The target is an anti-sigma regulatory factor (Ser/Thr protein kinase) from Rhizobium.

Target sequence: MSITRSTLGRMSAERRESVLRSLASMLQYSAGVAKLQQYPSWNEMEVLASELLQNAAAAAQESPEATETIVAQAIRLLSDFELRHPSGDFSYH

Starting nanobody, numbered sequentially along the chain: QVQLQESGGGLVQPGGSLRLSCAASGFTVSDYTVGWFRQAPGKEREFVAASLGSDGSTNYADSVKGRFTISTDNAKNTVYLQMNSLNSGDTAVYYCAAIAVFADLFYRPQYMDYWGQGTQVTVSS

Here is the predicted structure of the unmutated complex.
């Protein structure tokens, strides 16, 4: 995923909020899977997902720079999770 | 309000072609990852193809690469899936799906924010 400072800065606050909410949903799902398998970063993923779900609107309006750090952290956690679960073989039920 | 409306499904003979359409409203398709998943009877929903918004990048499942082509018409806010050389393994309900993030991540159904209602594609002689 390639979301950069210039990309976030060109987005409206409304669209930045949509990006943050999508990332929160992805983290929430992946944290649940990681927790069941005791993957070490599951707690960090869960905490970040919760923070984003509660604060997406405010974070999106604050600044692109503040949002950029959170987005980078989310992408790092999701990318690390995907490397350990590349096939997507888990039940999604 | 976001909506995705699929169309173009139907019955086709092996070796035939179909073009699926996904008309989007409530967001601009070039700002989103928009793609196609499919679900055959008794199987999990699986990734088929995705367009990664404004940079024009596309990704395909290995099973359809070379036979299927995803494209966009930004003026109509619509994403297409051109399916050629169809075989019985392509029989499924095809779903359009979207997420606000440009992802070089695995395309998991659980990551998608929005789904269409699905359109049936049946390949039979």

All structures and binding effects described here are predicted by computation, not measured in a laboratory.

The first step, V101L in the binder's CDR3, is strongly disfavored by the calculation. V101 rests against the target's I3 and L23, whereas the leucine variant cannot be placed reliably. Leucine is also hydrophobic but longer, which suggests that space here is limited. The starting design remains the incumbent.

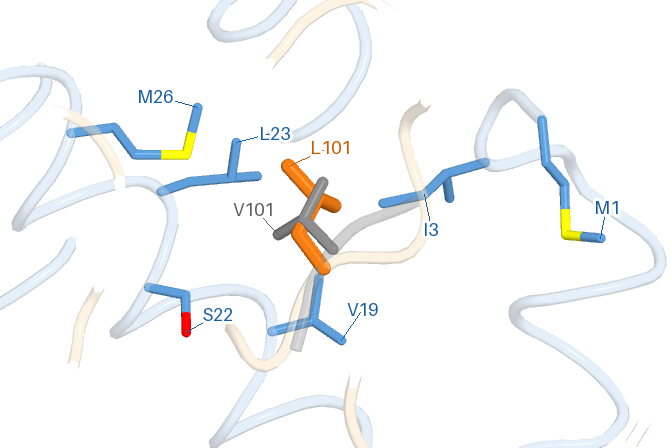
V101L near target I3, V19, L23 and M26, with the old side chain gray, the new one orange and target residues blue. Throughout, dashed lines are the polar contacts of just the one model drawn; the text follows the consensus of the predictions, so the two can differ.

The CDR3 substitutions F102R and F106Y are together predicted to be neutral. F102 only grazes target M1, S2 and R15, while R102 hydrogen-bonds to T7 and, backbone to backbone, to I3. Y106 keeps the phenylalanine's contacts with target E82 and P86 and adds S87. The added contacts bring no net gain, and neither substitution is kept.

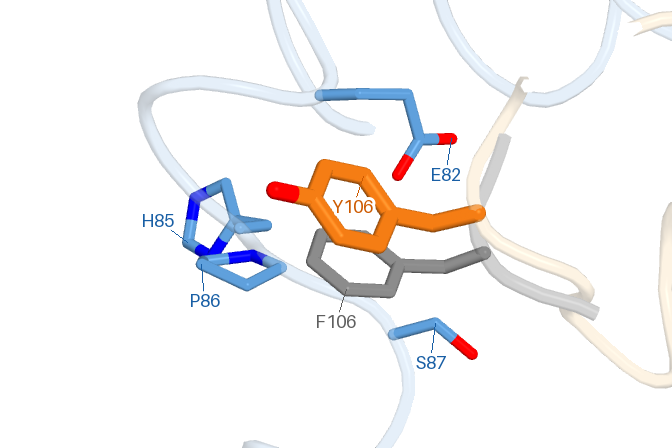
F106Y beside target E82, H85, P86 and S87.

D113E, toward the end of CDR3, is predicted to impair binding severely. The aspartate touches and hydrogen-bonds to S22 on a target helix; with glutamate, the model finds no dependable complex. Since the charge is unchanged, the bond probably needs the shorter reach. D113 stays.

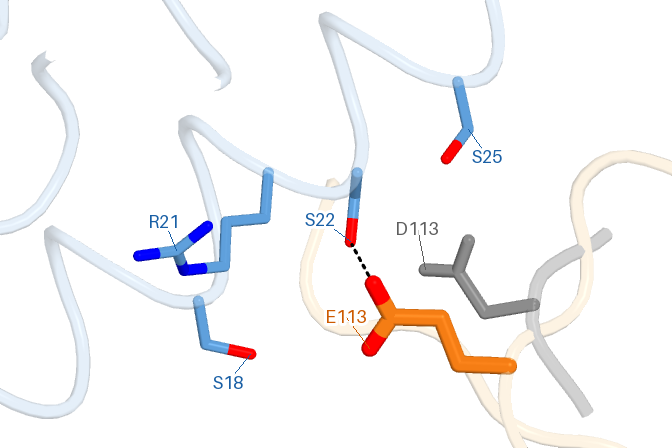
D113E near target S18, R21, S22 and S25.

Y111M, also in CDR3, is predicted to be highly deleterious. The tyrosine lies against target M26 and Y29 and hydrogen-bonds to S30 and E82, linking helices that are far apart in sequence. Methionine offers neither ring nor hydroxyl, which may explain why the binding mode becomes uncertain. It is dropped.

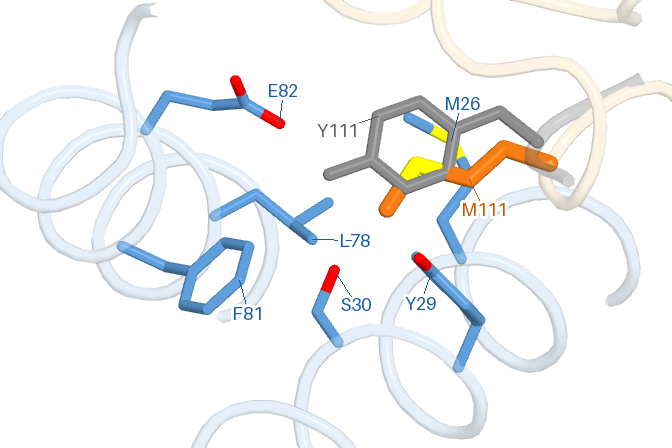
Y111M laid onto the earlier design's pose, among target M26, Y29, S30 and E82.

The next step pairs I99R with Q110A in CDR3 and is predicted to improve binding. R99 keeps the isoleucine's contact with target M26, plausibly through its aliphatic stem, but leaves S22. A110 touches target Y29 as the glutamine did. Elsewhere, binder V101 gains target V19 and M26, and binder A103 gains I75, while target E82 loses its salt bridge with R108 and its hydrogen bond with Y111. Better hydrophobic seating may outweigh those losses, though neither substitution can be credited alone. Both enter the incumbent.

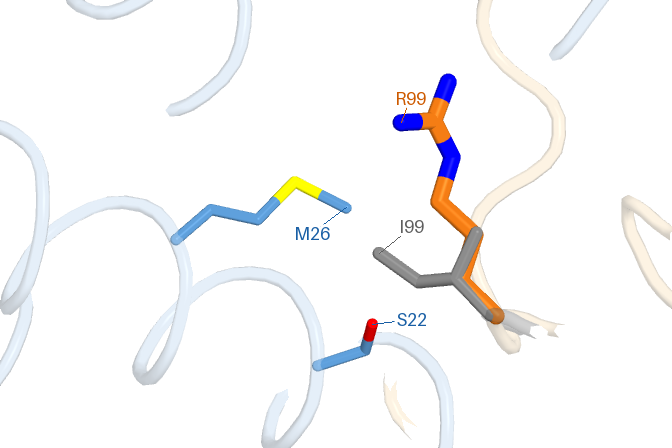
I99R beside target S22 and M26.

L105G, in the middle of CDR3, is favored by the calculation. The leucine covers target L78 and E82, whereas glycine only brushes E82. Its binder neighbor F106 now meets target M26, L78 and S79, giving up P86 and a backbone hydrogen bond to E82, and A103 loses its contact with I75. Removing the side chain apparently lets the aromatic ring settle against the helices in its place. G105 is carried forward.

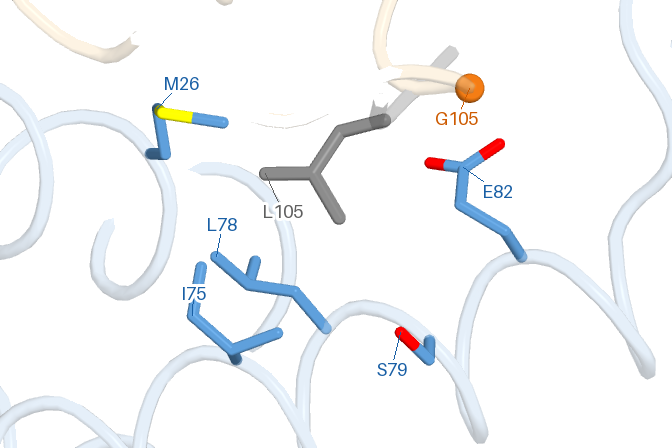
L105G near target M26, L78, S79 and E82.

For D104G, the adjacent CDR3 position, the predicted effect is neutral. The aspartate touches target M1, while glycine has no lasting partner, and binder R108 loses some contact with target E82. The M1 contact seems to contribute little. The incumbent keeps D104.

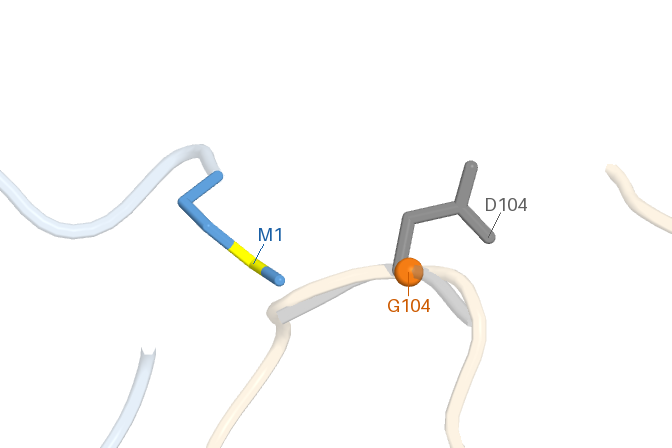
D104G beside target M1.

Combining Y111L with D113V is predicted to diminish binding sharply. In the incumbent, Y111 contacts target M26 and Y29 and again bonds to both S30 and E82, while D113 bonds to S22. Neither aliphatic replacement can make those side-chain hydrogen bonds, and no trustworthy arrangement emerges. Their separate effects are unknown, and both are discarded.

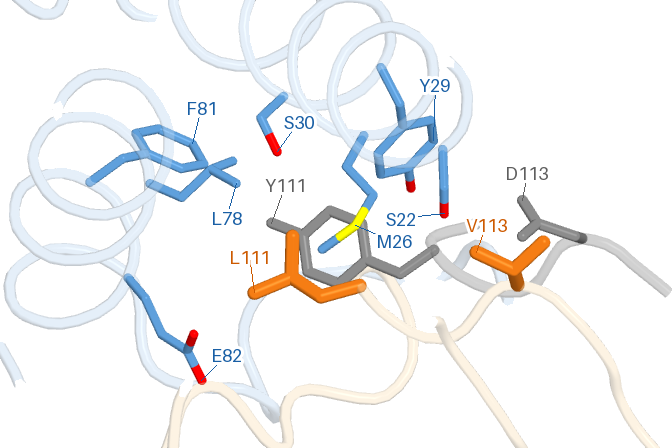
Y111L and D113V near target S22, M26, Y29, S30 and E82.

The calculation strongly disfavors V101E with A110L. V101 nestles among target V19, S22, L23 and M26, but glutamate only skims T4, T7, M11 and V19. L110 still touches target Y29. The nanobody shifts: its F102 moves onto L23 and M26, and its CDR1 residue D31 forms a salt bridge with R15. Meanwhile, binder A100, F106 and Y111 lose target S18, M26 and Y29, respectively. A charge in a largely nonpolar site is the likely cause, although the leucine may contribute. The incumbent stands.

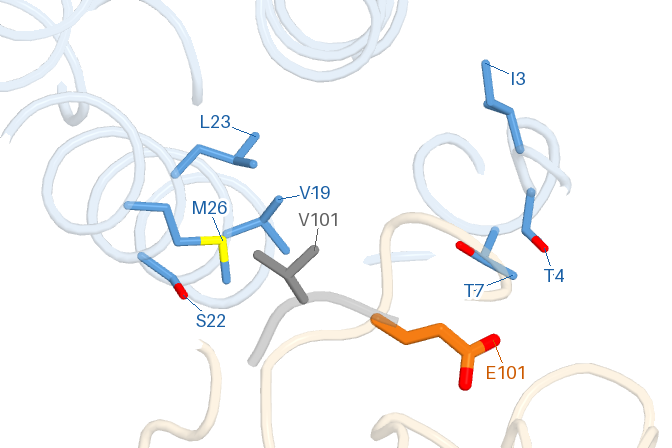
V101E near target T4, T7, V19, L23 and M26.

F106P with R108K, both in CDR3, is predicted to impair binding greatly. Proline touches target M1 and E82 but gives up the phenylalanine's hold on M26, L78 and S79. R108, whose salt bridge with target E82 is present again in the incumbent, also touches F90 and hydrogen-bonds to the H85 backbone; lysine keeps only the salt bridge. The binder moves, with A103 reaching target M1 and V101 leaving V19. Keeping the charge is not enough in this pair, perhaps because the ring and the branched guanidinium group each help position the loop. Neither substitution is adopted.

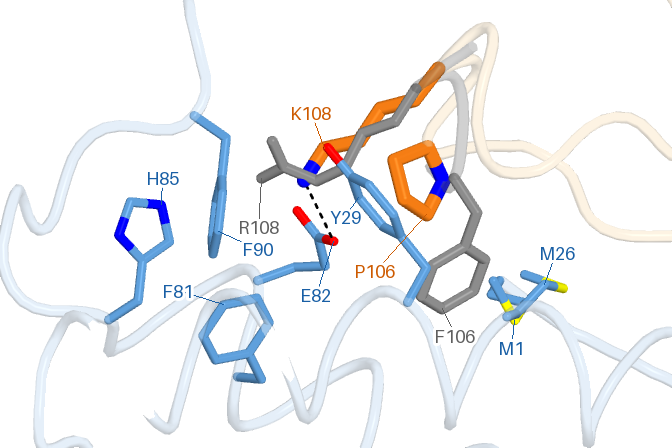
F106P and R108K near target M1, M26, E82, H85 and F90.

V101A together with F102N is predicted to boost binding. Alanine gives up the valine's contacts with target V19 and M26, keeps S22 and L23, and gains a backbone hydrogen bond to S22. N102 trades the phenylalanine's contact with target M11 for glancing ones with S2, I3 and R15. Smaller side chains may let the loop's backbone approach the helix, consistent with the poor result for leucine at 101, but the pair's effects cannot be separated. This variant becomes the incumbent.

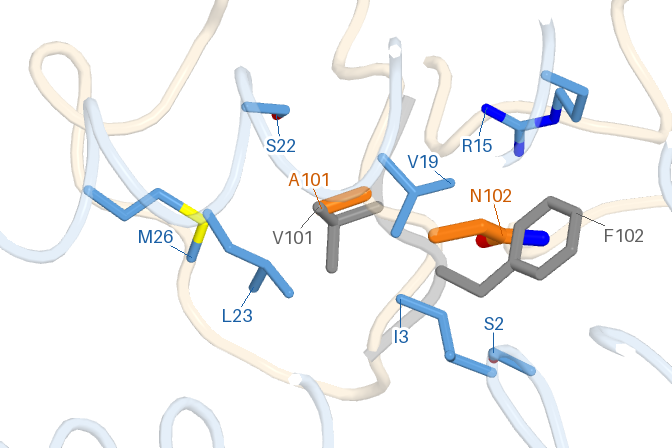
V101A and F102N near target I3, R15, V19, S22 and L23.

Y111R is predicted to be severely deleterious. The tyrosine's contacts with target M26, Y29, S30 and E82 give way to a complex that cannot be modelled with confidence. Arginine could in principle pair with E82, but it seems unable to replace a rigid ring with a polar tip. Y111 is retained.

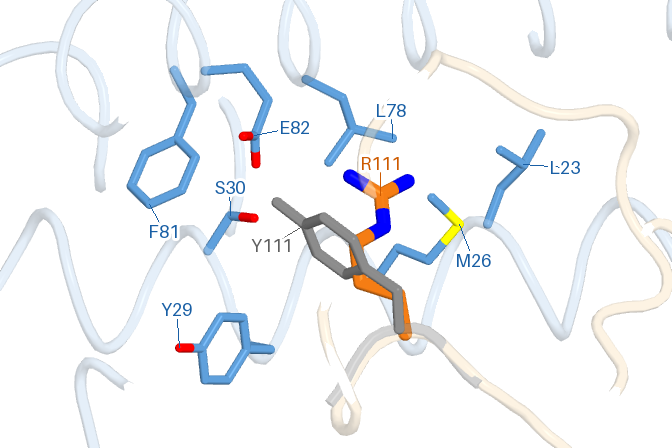
Y111R laid onto the earlier design's pose, among target M26, Y29, S30 and E82.

A103S, in CDR3, is predicted to diminish binding drastically. The alanine lies only lightly against target S2, I3 and I75, yet the serine variant has no reliable placement. Such sparse contacts do not explain so large an effect; a hydroxyl may be awkward near the isoleucines or may alter the loop's shape. A103 stays.

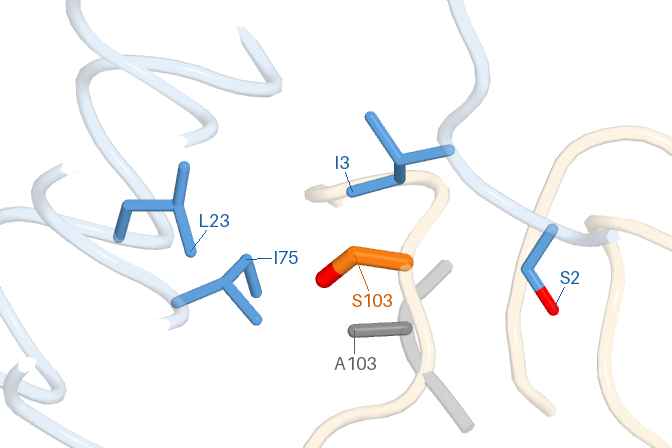
A103S laid onto the earlier design's pose, near target S2, I3, L23 and I75.

Y111K is heavily disfavored by the calculation, which again yields no credible binding geometry. Lysine lacks the tyrosine's flat surface for target M26 and Y29, and probably cannot reproduce its bonds to S30 and E82. Flexible side chains, whether charged or hydrophobic, appear ill suited here. The incumbent is unchanged.

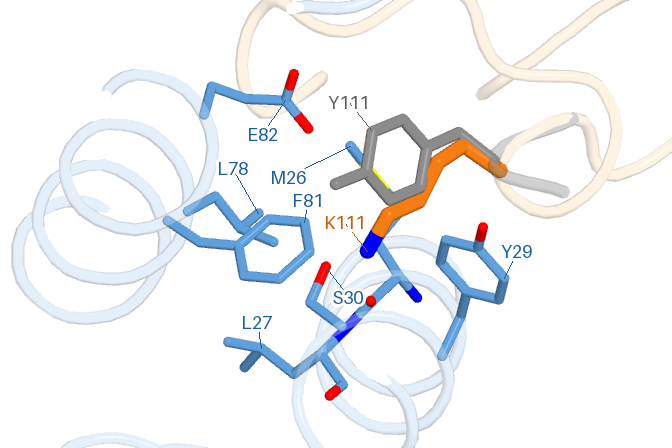
Y111K laid onto the earlier design's pose, among target M26, Y29, S30 and E82.

A101V with A110R is predicted to impair binding. Valine recovers contact with target V19 and M26 but loses the backbone hydrogen bond to S22. Arginine touches target Y29, as alanine does, and finds no new partner. The result fits a preference for alanine at 101, although the arginine could be responsible instead. Both alanines remain.

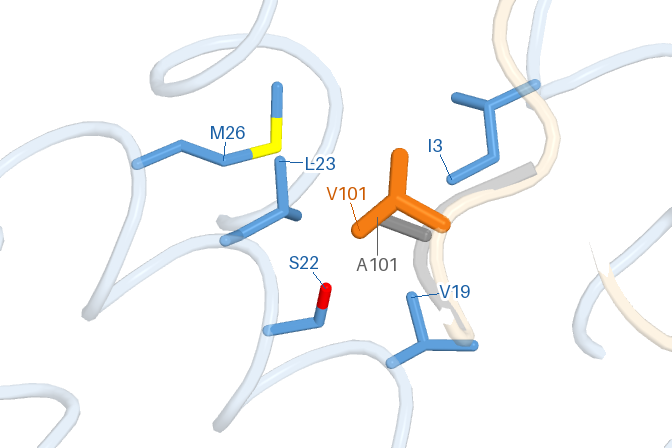
A101V near target V19, S22, L23 and M26.

F106M with R108G is predicted to be deleterious. Methionine keeps target M26 and E82 and adds M1, F81 and a backbone hydrogen bond to E82, but loses L78 and S79. Glycine forfeits the arginine's bonds to target E82 and H85 and merely grazes G88. As the binder repositions, its A103 reaches M1 and its Y111 leaves E82 and touches F90. The weakened network around E82 is a plausible cause, and the pair is not kept.

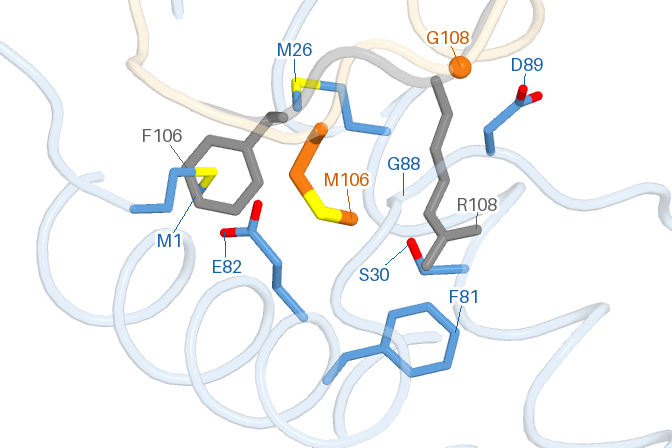
F106M and R108G near target M26, F81, E82 and G88.

The best design overall carries I99R, V101A, F102N, L105G and Q110A. It has a confidently modelled interface and is predicted to bind far better than the starting nanobody.

Final sequence: QVQLQESGGGLVQPGGSLRLSCAASGFTVSDYTVGWFRQAPGKEREFVAASLGSDGSTNYADSVKGRFTISTDNAKNTVYLQMNSLNSGDTAVYYCAARAANADGFYRPAYMDYWGQGTQVTVSS

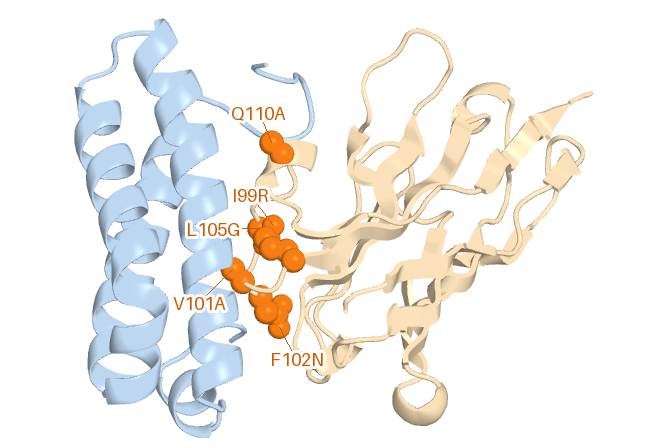
The final complex, with the target pale blue, the binder pale orange and side chains that differ from the start as orange spheres.

Against this target, the predictions favor a CDR3 that covers M26 and its helical neighbors while securing E82. The clearest preference is for tyrosine at binder position 111, spanning target M26, Y29, S30 and E82. An aromatic residue at 106 suits M26, L78 and S79, with glycine at 105 apparently making room. Short, acidic D113 suits target S22, and R108 engages both E82 and the H85 backbone, though it was only replaced alongside F106.

Alanine at binder 101 fits against target S22 and L23, while R99 covers M26 and alanine at 110 suffices for Y29; each arrived as part of a pair. Around this core, binder D31, Y32 and A100 hold target R15, and D55 in CDR2 touches M1. Binder positions 102 and 104 look more tolerant. The predictions argue against bulk or negative charge at 101, serine at 103, a longer acid at 113, replacing F106 and R108 together, and any of the tested substitutes for Y111.